Reading a minibinder interface against a Bacteroidales sensor protein

The target is a sensor of an ECF-type sigma factor from Bacteroidales, possibly a single domain of it: MKKLFSIMILLTCFCTYMHAQKNKLSKEEFRARQEAFITENARLTPQEAKEFFPLYFELQDKKSKYNREAWQEIRKGKQPNVSEEEYNRIVEDVIQTRITIDQLDLEYVRKYKKFLSSKKIYDIQRAEMKFHRHLLRPEREKKSKK

The starting design is a helical binder of 72 residues: SPNLTTDEVLSRLGDAIDEVKAEQTEESIERLQEAAKEVVEKFGDAEIVHQILKAQGVDYLVIARVMEVLEQ

The site is mostly helical. It offers hydrophobic side chains (F30, W71, I74, L135, L136), polar ones (S26, S64, N67, H132) and many basic ones (K27, R33, R68, R75, K78, R98 and, in a loop, R137). All structures and outcomes here are computed, and none has been confirmed by experiment.

Each step makes replacements in the template, the best design so far, and is judged against it. Replacements always refer to the binder, and the residues they contact belong to the target.

Step 1. The replacements are D15W, D18Y, G44L and H50F. Both aspartates form salt bridges with target R137, G44 grazes N23, and H50 hydrogen-bonds to N67 and rests on W71. Predicted affinity falls sharply. No reliable binding pose emerges, so new contacts cannot be read. Removing two acids and a hydrogen-bonding side chain together may cost too much polar pairing.

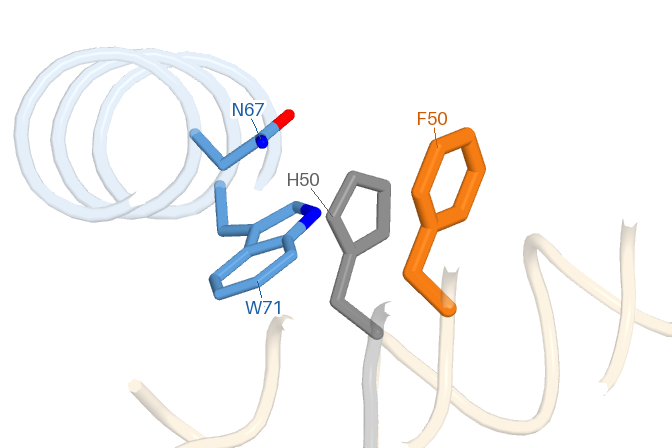
H50F beside target N67 and W71, with the old side chain in gray, the new one in orange and target residues in blue. The close-ups each come from a single predicted structure, whose polar contacts are dashed; the text follows the consensus of the predictions, so the two can differ.

Step 2. Consider A64L and M67E in helix 4, where A64 brushes target I74 and M67 lies against W71. Predicted affinity is greatly lowered, and the model cannot place the binder with confidence. A charged glutamate is plausibly a poor substitute for methionine against an indole ring, though leucine may contribute.

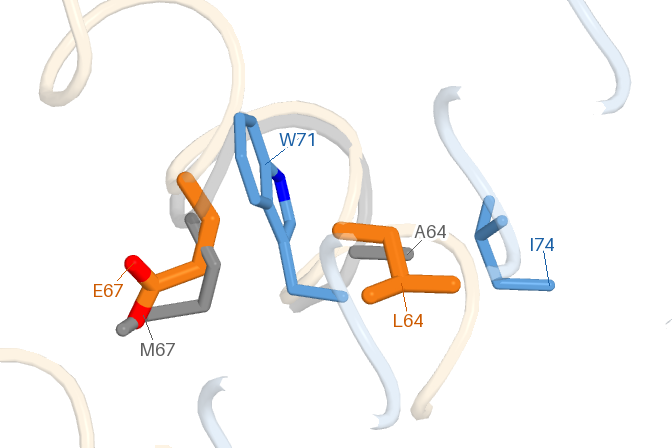
A64L and M67E with target W71 and I74.

Step 3. Under evaluation are E41T, E47N, I48V and E68H. E41 makes a backbone hydrogen bond with target N23, E47 touches S64, I48 meets F30, and E68 bridges to K78. The result is a looser predicted binder with an uncertain pose. Three acids leave a binder facing a basic site, and valine offers F30 less surface; either could matter.

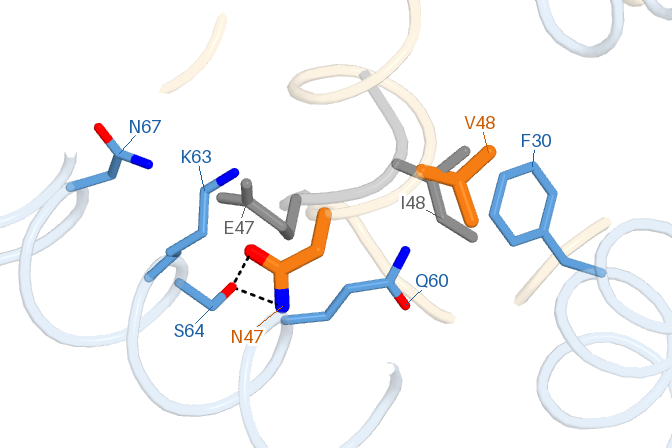
E47N and I48V with target F30, Q60, K63, S64 and N67.

Step 4. L10A and E47L alter the residues lying against target L135 and S64, respectively. The affinity prediction points steeply down, and no dependable pose is found. Alanine probably cannot fill the space beside L135, while leucine puts a nonpolar group next to a serine hydroxyl.

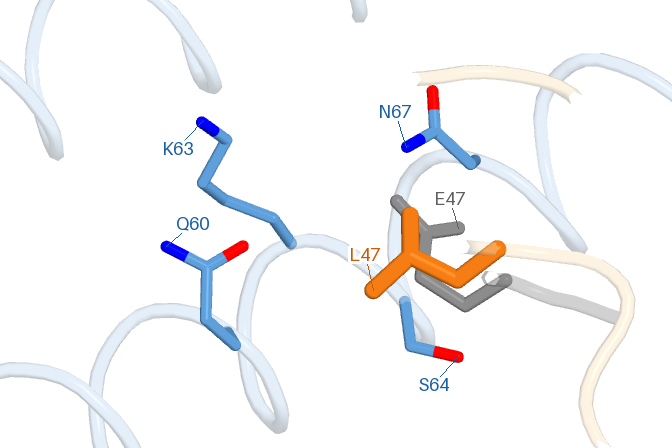
E47L with target Q60, K63, S64 and N67.

Step 5. Take G14D and M67Y. G14 has a backbone hydrogen bond with target R137, and M67 sits on W71. Expected affinity is much reduced, with no trustworthy placement. Both replacements add bulk, which may crowd a close approach even though aspartate suits arginine in charge.

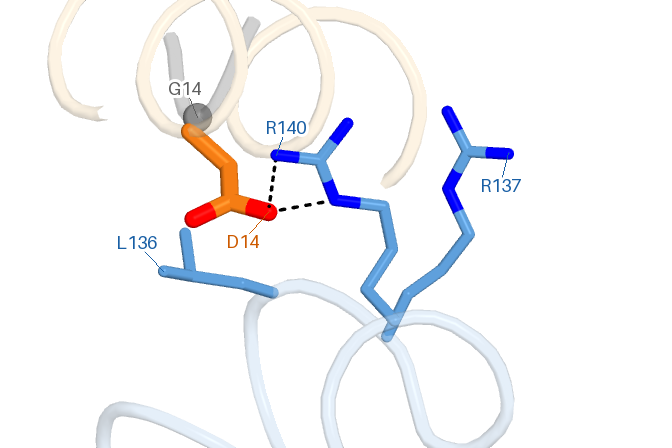
G14D with target L136, R137 and R140.

Step 6. Next come D45E and M67Q. Loop residue D45 forms a salt bridge with target K27, and M67 covers W71. This binder is predicted to hold more loosely, and its pose is unresolved. Since D45E keeps its charge, the more polar glutamine against W71 is the likelier cause.

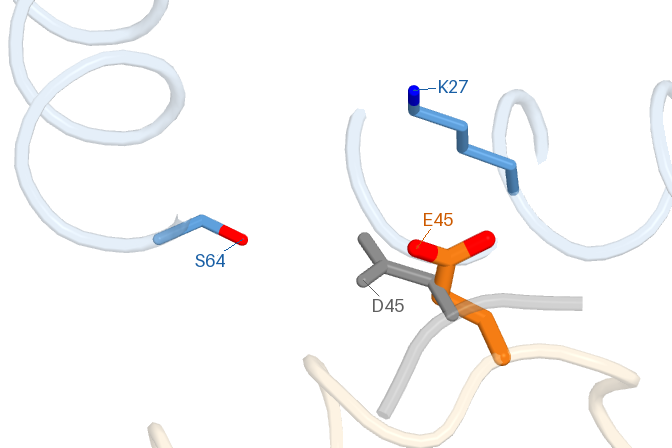
D45E with target K27 and S64.

Step 7. The replacements are D18E, Y60F, M67K and E71D. The old residues bridge to target R137 and lean on R98, W71 and R68, respectively. Predicted affinity drops heavily, without a credible pose. Three changes are conservative, whereas lysine brings positive charge to a basic surface. Four different replacements of M67 have now accompanied losses, which suggests that methionine matters, although none is tested alone.

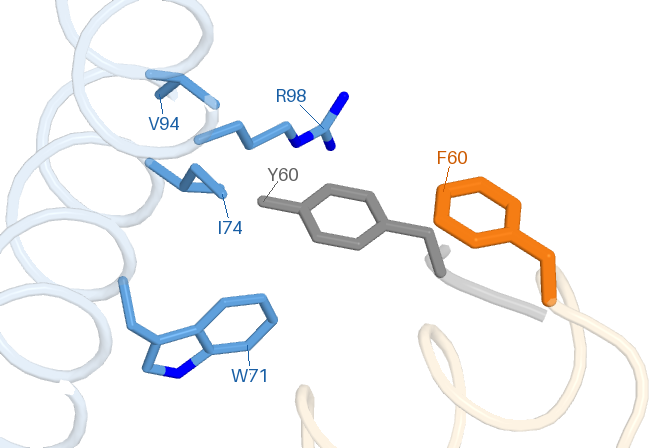
Y60F with target W71, I74, V94 and R98.

Step 8. Consider A64K and E68Q, where A64 just reaches target I74 and E68 pairs with K78. Computed affinity is strongly lowered, and the binder finds no clear position. Adding a base and removing an acid near target R75 and K78 probably makes the electrostatics less favorable.

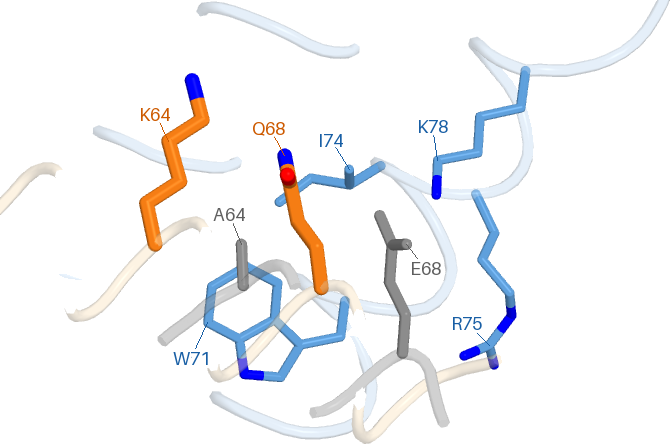
E68Q and A64K with target W71, I74, R75 and K78.

Step 9. We evaluate G14W and V40Q. G14 bonds through the backbone with target R137, while V40 has no lasting target contact. The model gives a looser binder and no firm pose. As with G14D, a side chain here may obstruct the approach, but glutamine at 40 could also disturb the binder's own fold.

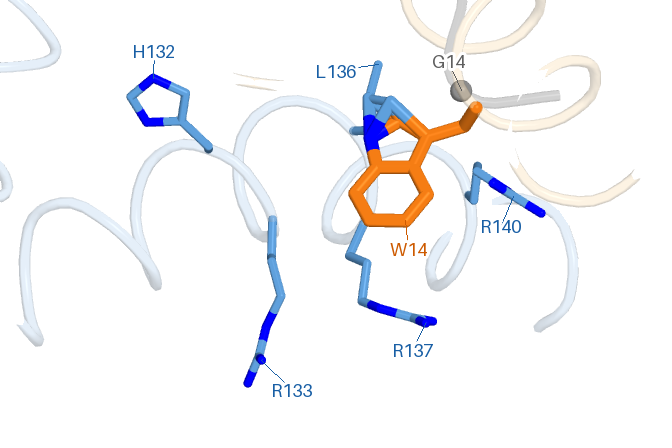
G14W with target H132, R133, L136, R137 and R140.

Step 10. F43H and A55Y change a residue resting on target S26 and F30 and another resting on H132. Predicted affinity stays about level. H43 now meets L25, while Y55 spreads across E128, M129 and H132 and hydrogen-bonds to E128. Elsewhere, binder E47 and Y60 gain hydrogen bonds, but G14 and D15 lose R137. Gains and losses seem to cancel, and the starting design remains the template.

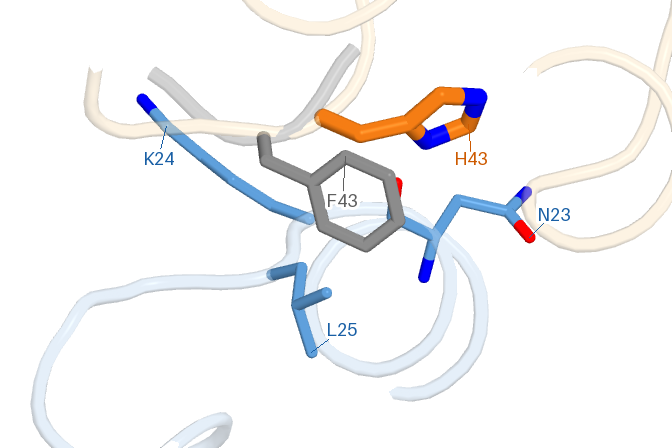
F43H with target N23, K24 and L25, the old binder laid onto the new pose.

Step 11. Take T6I, K42R, A64M and E68D. T6 skims target S26, E29 and R33; K42 makes backbone hydrogen bonds with N23 and S26 near the like-charged K22; A64 brushes I74; and E68 bridges to K78. Predicted affinity is neither appreciably raised nor lowered. M64 lies on W71 and I74, D68 keeps the bridge, and I6 and R42 make only glancing contacts. Added packing may offset the lost hydrogen bonds. Position 64 can evidently hold a larger, flexible side chain.

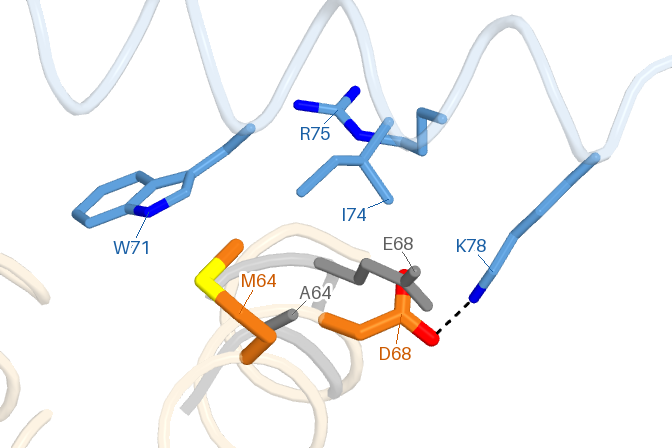
E68D and A64M with target W71, I74, R75 and K78.

Step 12. Under evaluation are I17S, G44A, I52F and E68D. I17 and G44 lightly touch target L136 and N23, I52 nestles against L135 and L136, and E68 pairs with K78. The predicted binder is far looser and cannot be placed reliably. E68D was tolerated in step 11, so suspicion falls on the others: phenylalanine may overfill the leucine patch, and serine removes hydrophobic surface beside it.

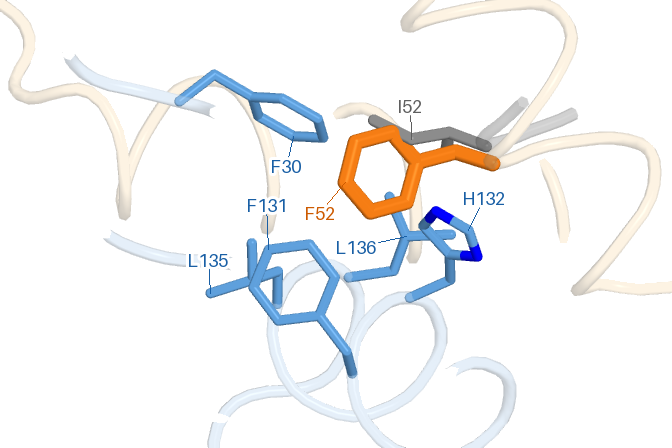
I52F with target F30, F131, H132, L135 and L136.

Step 13. The replacements are D15A, E47D, Q56D and Y60E. D15 bridges to target R137, while the others lie against S64, L136 and R98, respectively. Predicted affinity rises. A15 loses its contact, but D56 picks up R137 while still touching L136. D47 hydrogen-bonds to S64, E60 stays against R98, and binder K42 no longer sits close to target K22. Extra negative charge plausibly suits this basic site, though no single replacement can be credited. All four enter the template.

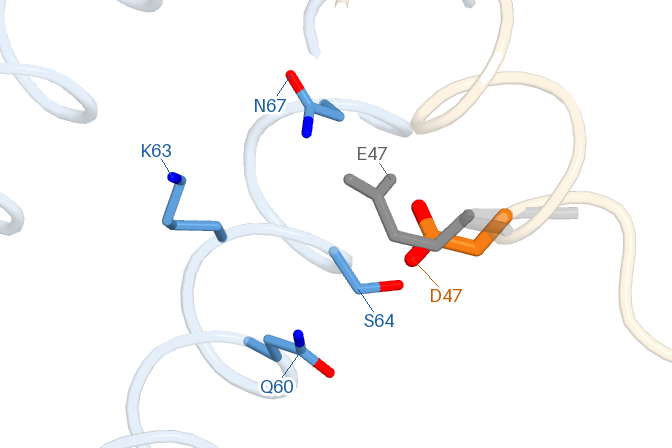
E47D with target Q60, K63, S64 and N67.

Step 14. Consider L10F and H50G. L10 rests on target L135, and H50 now rests on N67. Predicted affinity is greatly raised. F10 spans both F30 and L135, while G50 only grazes W71. Binder T6 gains R33 and D47 trades its S64 hydrogen bond for a salt bridge with R68, although E68 loses its bridge to K78. The ring probably fills the hydrophobic patch better, and removing histidine may let helix 3 settle differently; the two effects are not separated. Both are carried forward.

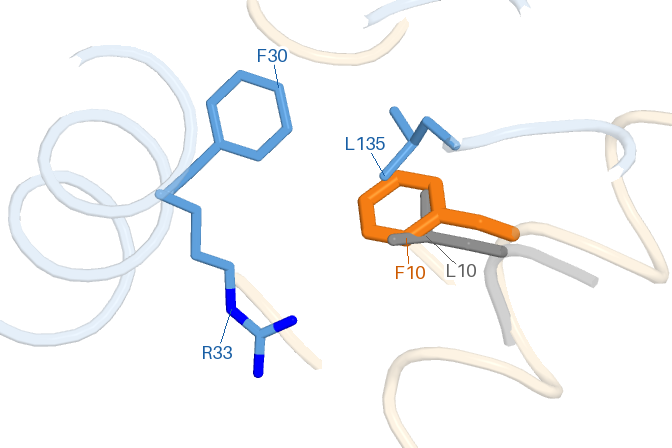
L10F with target F30, R33 and L135.

Step 15. Next come P2S and S11R. P2 makes no consistent target contact, and S11 skims target L135 and L136. The result is predicted to bind about as tightly as the template. S2 remains uninvolved and R11 only brushes L136, so both positions appear peripheral. Neither replacement is kept.

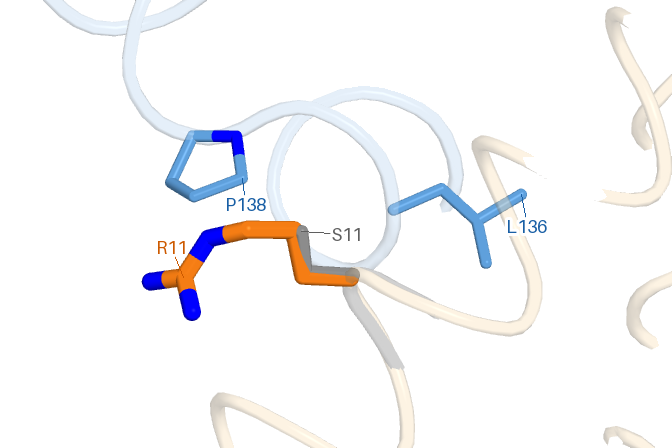
S11R with target L136 and P138.

Step 16. The replacements are F43H, I48F, K54H and E71D. F43 meets target S26 and F30, I48 meets F30, K54 hydrogen-bonds to N67 and lies along W71, and E71 bridges to R75. The affinity prediction points down. H43 and F48 still reach F30, but H54 hardly engages its partners and D71 switches to R68. Binder I52 loses F30 and L135, perhaps displaced by the larger F48. That and the lost K54 bond may explain the decline.

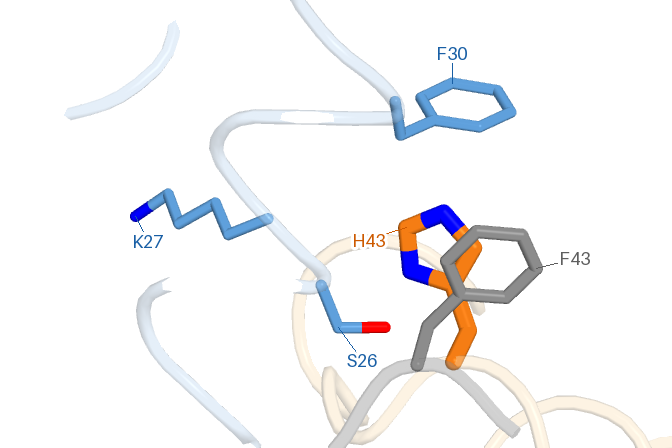
F43H with target S26, K27 and F30.

Step 17. Take T6P, S11R, D56L and E60L. T6 leans on target R33, S11 skims L135 and L136, D56 touches L136 and bridges to R137, and E60 now hydrogen-bonds to W71. Expected affinity is greatly lowered. P6 and R11 make little contact, and the leucines meet L136 and I74 without the former polar bonds. Binder D18 also loses R137, and K54 its bond to N67. S11R was tolerated in step 15, so losing the acids is a likely cause, with proline possibly contributing.

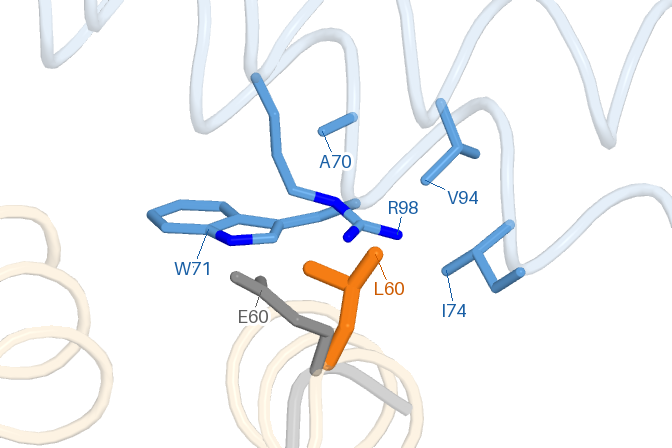
E60L with target A70, W71, I74, V94 and R98.

Step 18. We evaluate T6P, F10L, E27A and A64P. T6 touches target R33, F10 spans F30 and L135, E27 has no stable partner, and A64 sits against W71 and R75. The predicted binder is looser. P6 nearly loses R33, L10 exchanges F30 for L136, A27 stays out of contact, and P64 keeps its neighbors and adds I74. The loss fits a role for the ring at 10, but two prolines in helices confound that reading.

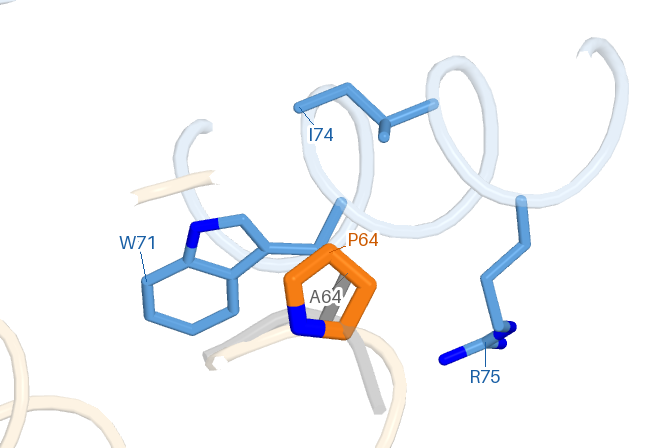
A64P with target W71, I74 and R75.

Step 19. The replacements are F10H, G44T, D47L and A55Y. F10 covers target F30 and L135, G44 grazes N23 and S26, D47 touches S64 and bridges to R68, and A55 meets H132. Predicted affinity falls steeply. H10 retains only L135, T44 has no steady contact, and L47 cannot form the bridge. Y55 again reaches E128, M129 and H132, as in the neutral step 10, so the changes at 10 and 47 are the stronger suspects.

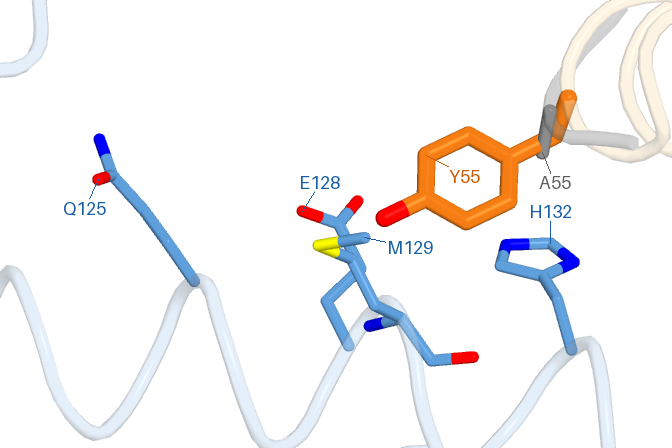
A55Y with target Q125, E128, M129 and H132.

The best design is that of step 14, carrying L10F, D15A, E47D, H50G, Q56D and Y60E. It is predicted to bind far better than the start, with a confidently modelled interface: SPNLTTDEVFSRLGAAIDEVKAEQTEESIERLQEAAKEVVEKFGDADIVGQILKADGVDELVIARVMEVLEQ

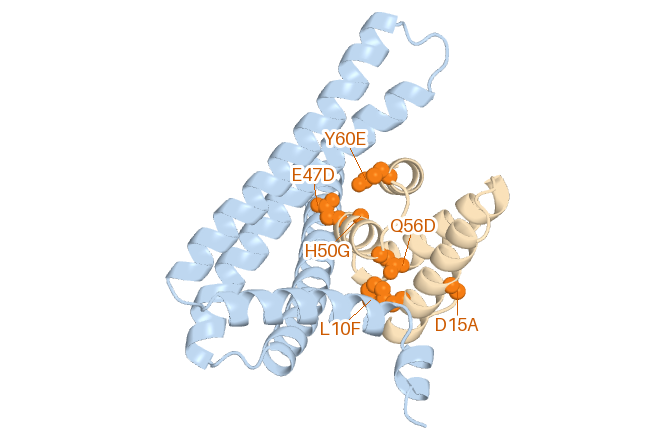
The whole final complex, with the target in pale blue, the binder in pale orange and side chains that differ from the start as orange spheres.

What does this target want? Because replacements always came in groups, the lessons for single positions are inferences. The predictions favor hydrophobic cover for target F30, L135 and L136: phenylalanine at binder positions 10 and 43, with aliphatic side chains at 13, 17, 48 and 52. Around target W71, they favor methionine at 67, supported by binder I63 and A64, with glutamate at 60 hydrogen-bonding to the indole and lysine at 54 bonding to target N67. Glycine at 50 accompanies the largest predicted gain.

The predictions also favor acids facing the target's arginines: binder D18 and D56 for R137, D47 for R68, and E71 for R75. They weigh against leucine in place of the acids at 47, 56 and 60, smaller side chains at 10, added bulk at 14, 48 or 52, lysine at 64 or 67, and proline within the contacting helices.